# Editing a nanobody against Methylomonas TusB

An arginine on a helix of TusB, a sulfurtransferase complex subunit from Methylomonas, meets an aspartate from CDR1 of the starting nanobody. Glutamines, an alanine and another arginine continue along that helix, with loops on either side. All structures and binding outcomes here come from computation, not experiment.

Target sequence: MLHLLSQLPLQAEVFARMAPGDDIVLLDATVCGALRGHQDNRLLQQVMARACQVYAMRDMVEAYGLQAGRLLPGVEPIDYAGLVELTVKHPAIHSWC

Starting nanobody: QVQLQESGGGLVQAGGSLRLSCAASGTLFSDNYMGWYRQAPGKEREFVATIDSGGTAYYADSVKGRFTISRDNAKNTVYLQMNSLKPEDTAVYYCAVYLVDDSDYYSNNRYWGQGTQVTVSS

Backbone model:
Amino acid sequence: MLHLLSQLPLQAEVFARMAPGDDIVLLDATVCGALRGHQDNRLLQQVMARACQVYAMRDMVEAYGLQAGRLLPGVEPIDYAGLVELTVKHPAIHSWC
Amino acid sequence: QVQLQESGGGLVQAGGSLRLSCAASGTLFSDNYMGWYRQAPGKEREFVATIDSGGTAYYADSVKGRFTISRDNAKNTVYLQMNSLKPEDTAVYYCAVYLVDDSDYYSNNRYWGQGTQVTVSS
Repeated sequence: MLHLLSQLPLQAEVFARMAPGDDIVLLDATVCGALRGHQDNRLLQQVMARACQVYAMRDMVEAYGLQAGRLLPGVEPIDYAGLVELTVKHPAIHSWC
Repeated sequence: QVQLQESGGGLVQAGGSLRLSCAASGTLFSDNYMGWYRQAPGKEREFVATIDSGGTAYYADSVKGRFTISRDNAKNTVYLQMNSLKPEDTAVYYCAVYLVDDSDYYSNNRYWGQGTQVTVSS
């Protein structure tokens, strides 16, 4: 399943529904949850430990100044082409607002 | 630093069973995941199973119902019981530990063993 997150703070109950092999995309201001040291880093680490991949939209990463070294290790910047590929890869998509 | 030592790999006939073990040494945070990945020749490394420090297990769909992961927190050891083995399960199996860390670190939180070969003959 592909999960699209657009709100902070991240909710533990949303992450509890994620299974191994799911992909997560941080949209808009949600990319700030991947700033190294943010209170929501623990939830992102836990889902990555369960074999989910976390992506953050590259244009928003750059807009918020999350340059190399500021982004939580394991979170991958992604552009719109990469987002389209994820929507093709996954038959089910959930937007968490 | 965390060091991982796998054991229990080998050659087995299809339908057979193997039990993998991985002992972790070094400093483990109380919140961690211990698990297994595998890599067949010419393929990418893939997730097999993981278990958190509280005993909650997660499995890849391809192994669910055939493999069982467990851990002994006193020994810092994770086990993978592999039943009903198929030739498709042939791979190098890697132990992995992920430390859940709420500190502002620059280093990688995931550690890997050197791997143990599992070969399932038809």

Numbering is sequential along each chain, with no antibody scheme. Edits are always in the nanobody, and each mutant is built on and compared with the template, the best design so far.

## Val100Thr

Predicted binding is reduced by Val100Thr. In CDR3, valine packs against target Arg42 and Gln46, whereas threonine lies against Gln45 and Gln46. Replacing a methyl with a hydroxyl probably suits the hydrocarbon stems of these residues less well.

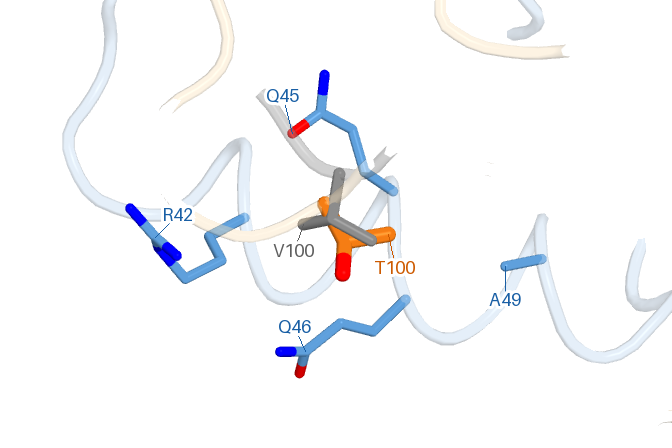
Val100Thr near Arg42, Gln45 and Gln46, with the old side chain gray, the new one orange and target residues blue. These views use one predicted model apiece and draw its polar contacts as dashes; the description keeps to bonds found in a majority of the models.

## Tyr33Gly

Tyr33Gly is computed to be highly unfavorable. The CDR1 tyrosine rests across target Gln46, Ala49 and Arg50. Glycine has no side chain to cover that surface, which may explain why no reliable complex emerges.

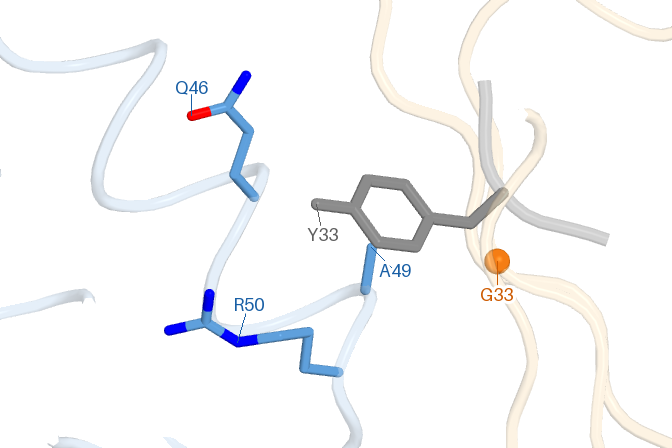
Tyr33Gly beside target Gln46, Ala49 and Arg50.

## Arg110Ser

With Arg110Ser, computed binding goes down sharply. The CDR3 arginine hydrogen-bonds to the backbone of target Met48, while the mutant cannot be placed with confidence. Serine is probably too short to reach the helix.

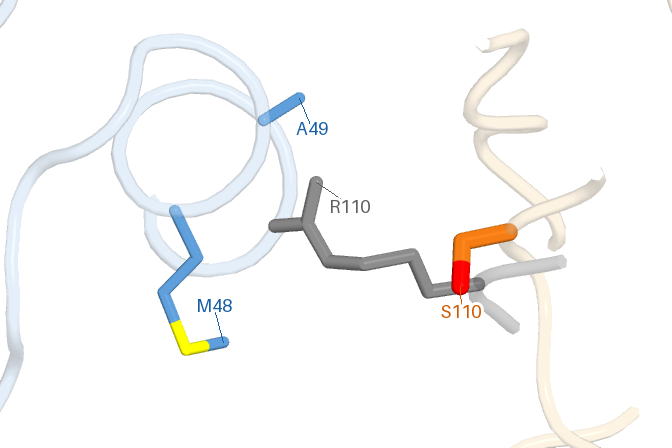
Arg110Ser near target Met48 and Ala49.

## Asp101Leu and Asp102His

Together, Asp101Leu and Asp102His make predicted binding much weaker. In the template's CDR3, the backbone of Asp101 hydrogen-bonds to target Gln45, and Asp102 grazes Arg42 and Gln45. The mutant has no dependable binding mode, perhaps because it sheds negative charge beside an arginine.

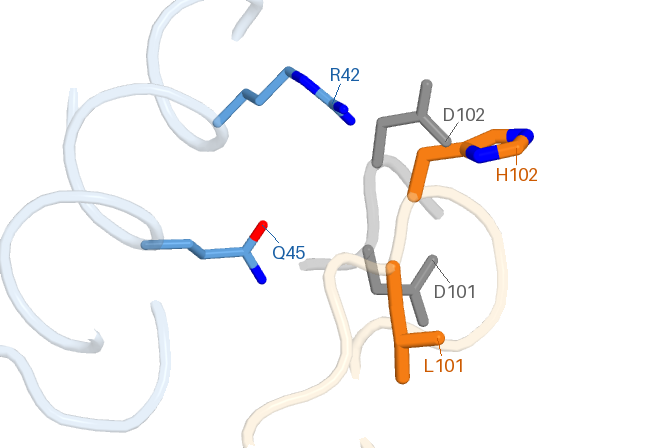
Asp101Leu and Asp102His overlaid on the template's pose, with target Arg42 and Gln45.

## Tyr58Trp and Val100Gln

The modelled interface deteriorates with Tyr58Trp and Val100Gln. In CDR2, tryptophan keeps tyrosine's packing on target Arg50 and extends to Pro20. Glutamine retains valine's contact with Arg42 but loses Gln46. Polarity at position 100 may again be costly, though either edit could be responsible.

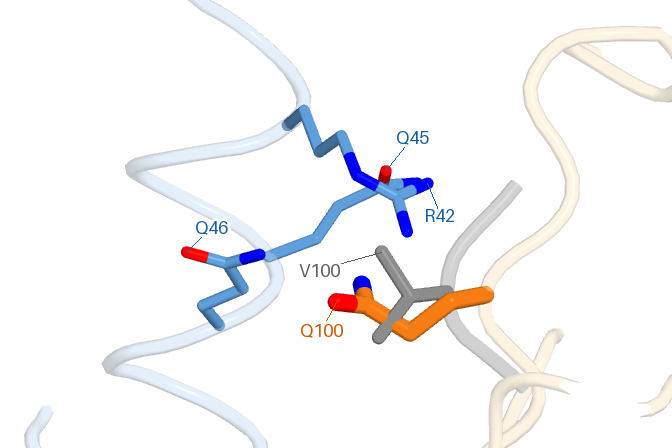
Val100Gln with target Arg42, Gln45 and Gln46.

## Asp102Asn

Asp102Asn leaves predicted binding essentially unchanged, and the template is kept. Where aspartate only skims target Arg42 and Gln45, asparagine packs against Arg42 and hydrogen-bonds to it. The closer contact may offset the lost charge.

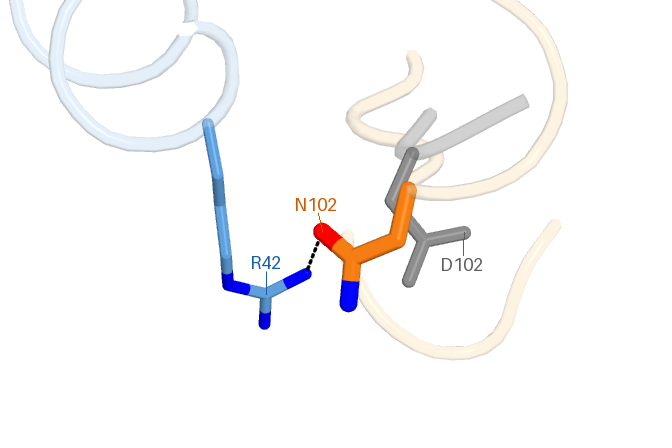
Asp102Asn beside target Arg42.

## Tyr105Met and Arg110Trp

Predicted binding is improved by Tyr105Met with Arg110Trp, and this mutant becomes the template. CDR3 position 105 exchanges a backbone hydrogen bond to target Arg36 for packing against Arg36 and Leu72. Tryptophan gives up arginine's bond to Met48 and lies on Ala49, while nanobody Asp101 gains a salt bridge to Arg42. Added nonpolar contact plausibly helps, although the edits cannot be credited separately. Beside the serine result, this suggests that bulk at 110 matters more than the hydrogen bond.

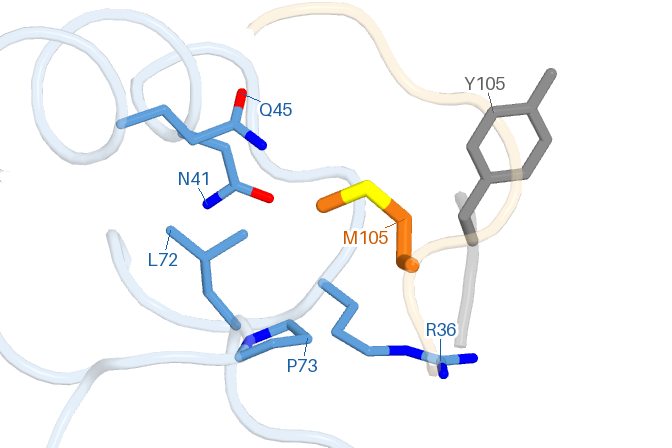
Tyr105Met near target Arg36, Leu72 and Pro73.

## Tyr58Leu and Tyr98Phe

Combining Tyr58Leu and Tyr98Phe is computed to be strongly unfavorable. Tyr58 packs on target Arg50, and Tyr98 of CDR3 on Gln45 and Ala49. Losing the ring at 58, the hydroxyl at 98 or both may be why the mutant finds no convincing position.

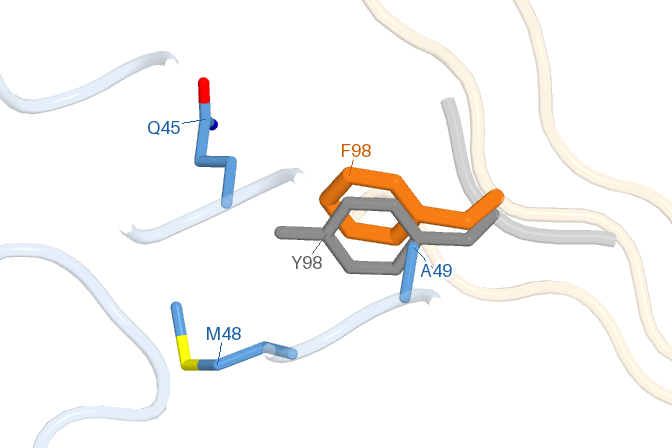
Tyr98Phe superimposed on the template's pose, with target Gln45, Met48 and Ala49.

## Asp104Gly and Ser107Glu

Computed binding goes up with Asp104Gly and Ser107Glu, and both CDR3 edits are carried forward. Asp104 has no lasting target contact, but glycine's backbone hydrogen-bonds to target Arg36. Ser107 only brushes Pro73, whereas glutamate forms a salt bridge with Arg36. In the nanobody, Asp102 takes over the Arg42 salt bridge from Asp101, and Tyr106 stops packing on Arg36. The pair appears to move negative charge to where Arg36 can use it.

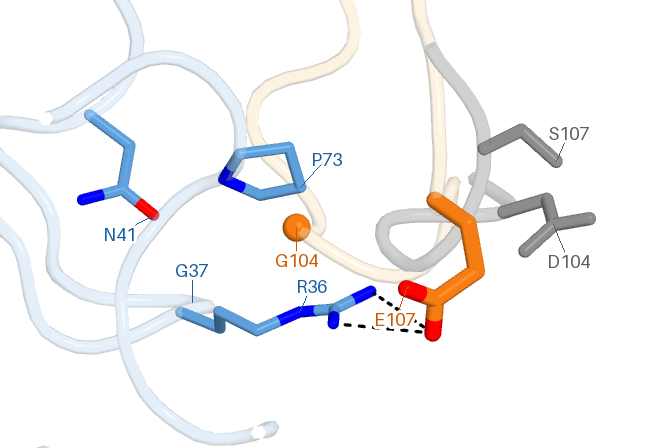
Asp104Gly and Ser107Glu around target Arg36, Gly37 and Pro73.

## Tyr33Ser and Thr50Lys

Predicted binding is greatly reduced when Tyr33Ser accompanies Thr50Lys. Serine removes the ring covering target Gln46, Ala49 and Arg50. Lysine puts positive charge in CDR2, where threonine lightly touches Ala49 and Arg50. Either could account for the lack of a credible complex.

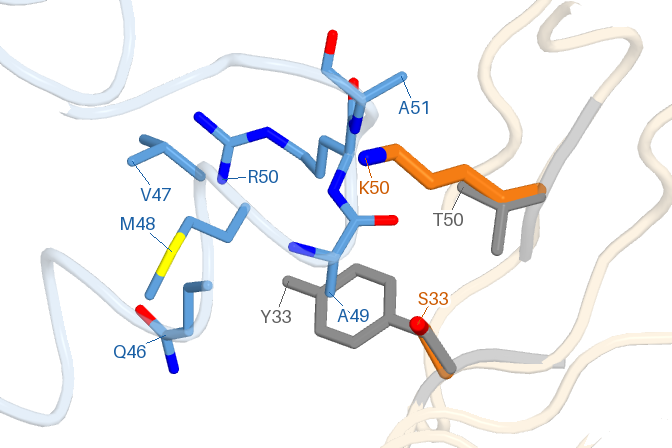
Tyr33Ser and Thr50Lys laid onto the template's pose, with target Gln46, Ala49 and Arg50.

## Tyr33Arg and Asp102Arg

Tyr33Arg with Asp102Arg makes the modelled interface deteriorate severely. The edits replace the ring next to target Arg50 and the acidic partner of Arg42 with positive side chains. No trustworthy arrangement results, consistent with charge repulsion, lost packing or both.

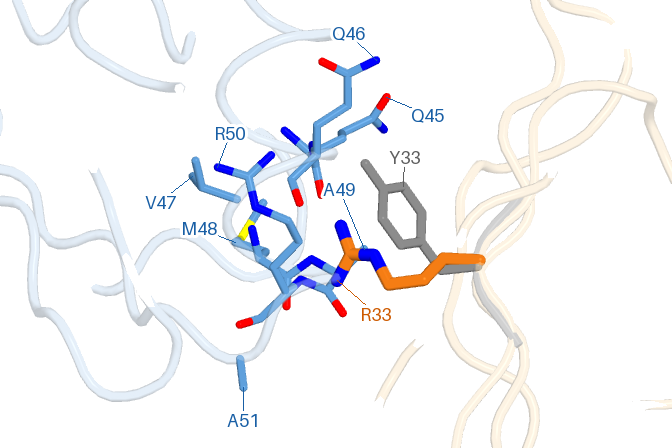
Tyr33Arg overlaid on the template's pose, near target Gln46, Ala49 and Arg50.

## Tyr58Trp and Tyr98Leu

For Tyr58Trp with Tyr98Leu, predicted binding is weaker. Tryptophan again adds target Pro20 to the Arg50 contact, and leucine, like tyrosine, packs on Gln45 and Ala49. Nanobody Thr50 and Trp110 gain packing on Arg50 and Met48, respectively, but Glu107 loses its salt bridge to Arg36. That loss may outweigh the gains.

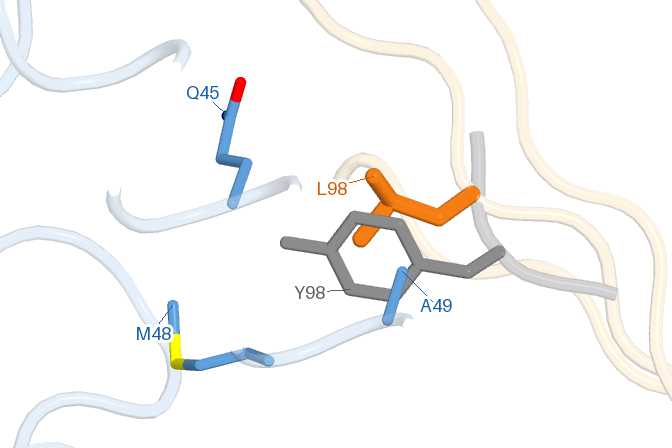
Tyr98Leu beside target Gln45, Met48 and Ala49.

## Tyr98Ser and Asp101Glu

Computed binding goes down steeply with Tyr98Ser and Asp101Glu. Serine removes the ring lying on target Gln45 and Ala49, and glutamate lengthens the residue whose backbone bonds to Gln45. The mutant's placement is uncertain. Lost bulk at 98 seems the likelier cause, but it is not isolated.

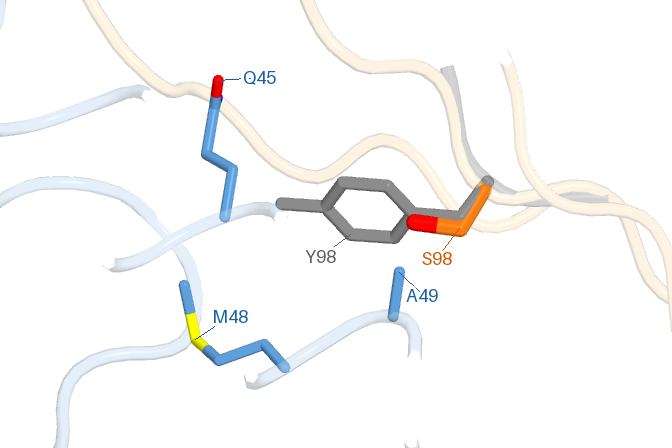
Tyr98Ser superimposed on the template's pose, with target Gln45, Met48 and Ala49.

## Tyr58Phe and Gly104Asp

The pairing of Tyr58Phe and Gly104Asp is computed to be unfavorable. Phenylalanine preserves packing on target Arg50, but the restored aspartate loses glycine's backbone bond to Arg36. The Asp102–Arg42 and Glu107–Arg36 salt bridges also disappear, as does a hydrogen bond from nanobody Asp31 to Gln46. This points toward an altered CDR3 shape, without excluding a role for the Tyr58 hydroxyl.

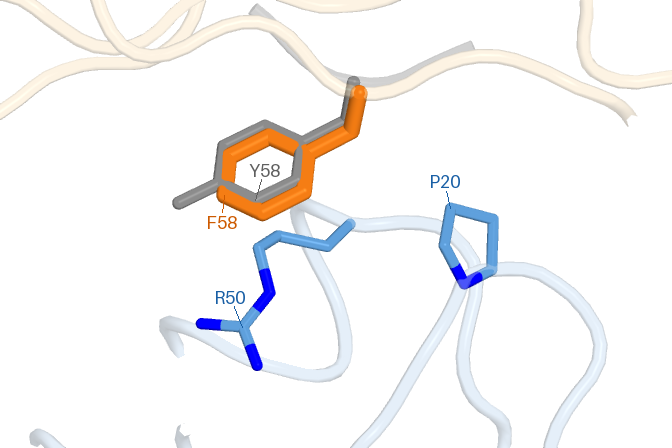
Tyr58Phe near target Pro20 and Arg50.

## Val100Ile

Val100Ile makes predicted binding stronger and enters the template. Both side chains pack on target Arg42, Gln45 and Gln46, and isoleucine's extra carbon probably fills that space better while staying nonpolar. Nanobody Asn109 gains a hydrogen bond to Gln45, while Asp31 loses its bond to Gln46.

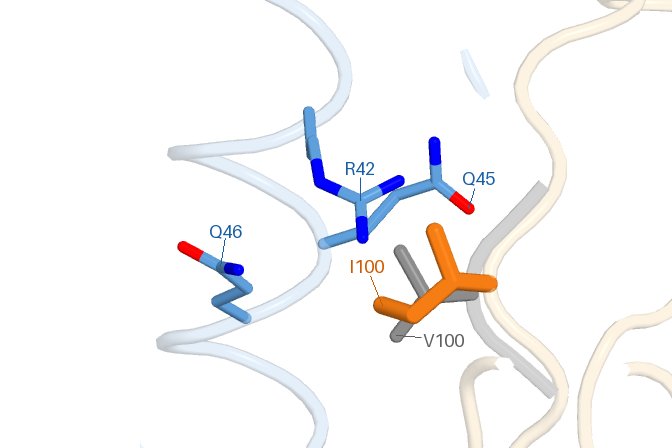
Val100Ile against target Arg42, Gln45 and Gln46.

## Gly104Pro and Tyr106Gly

Gly104Pro and Tyr106Gly reduce predicted binding. Both positions keep their backbone hydrogen bonds to target Arg36, and proline adds packing on Leu72, but the Glu107–Arg36 salt bridge is lost. Changed loop flexibility may displace the glutamate.

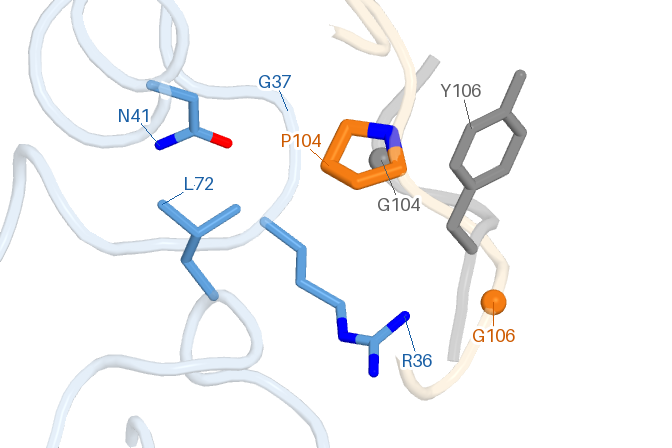
Gly104Pro and Tyr106Gly near target Arg36 and Leu72.

## The resulting design

The best design carries Val100Ile, Asp104Gly, Tyr105Met, Ser107Glu and Arg110Trp, all in CDR3. Its interface is modelled with confidence, and its predicted binding is far stronger than the starting nanobody's.

Final nanobody: QVQLQESGGGLVQAGGSLRLSCAASGTLFSDNYMGWYRQAPGKEREFVATIDSGGTAYYADSVKGRFTISRDNAKNTVYLQMNSLKPEDTAVYYCAVYLIDDSGMYENNWYWGQGTQVTVSS

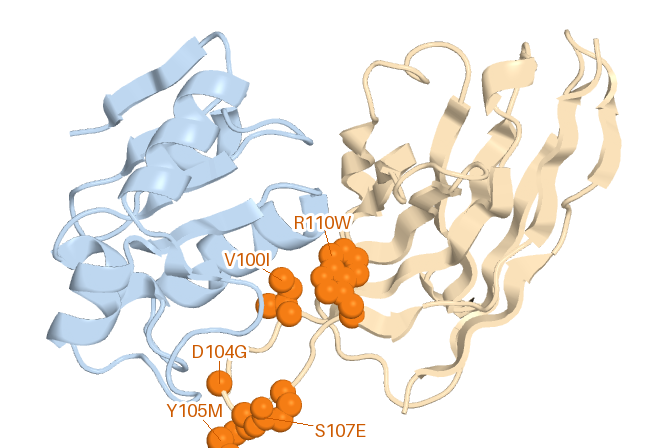
The final complex, with TusB pale blue, the nanobody pale orange and side chains that differ from the start as orange spheres.

## What TusB asks of a binder

The predictions favor covering the target helix with large side chains: Tyr33, Tyr98 and Trp110 around Ala49, Tyr58 on Arg50, and nonpolar Ile100 against Arg42, Gln45 and Gln46. Framework Phe47, never varied, covers target Pro20 and Ala51.

They also favor acidic partners for the target's arginines: Asp31 and Asp102 for Arg42, and Glu107 for Arg36, although asparagine is tolerated at 102 in the starting design. The backbones of nanobody Gly104 and Tyr106 hold Arg36, while the Asp101 backbone and Asn109 bond to Gln45.

The models disfavor small residues at 33 or 110 and a polar one at 100. On the less certain evidence of paired edits, they also argue against replacing Tyr58 or Tyr98, adding positive charge near Arg42 or Arg50, and making loop changes that separate Glu107 from Arg36.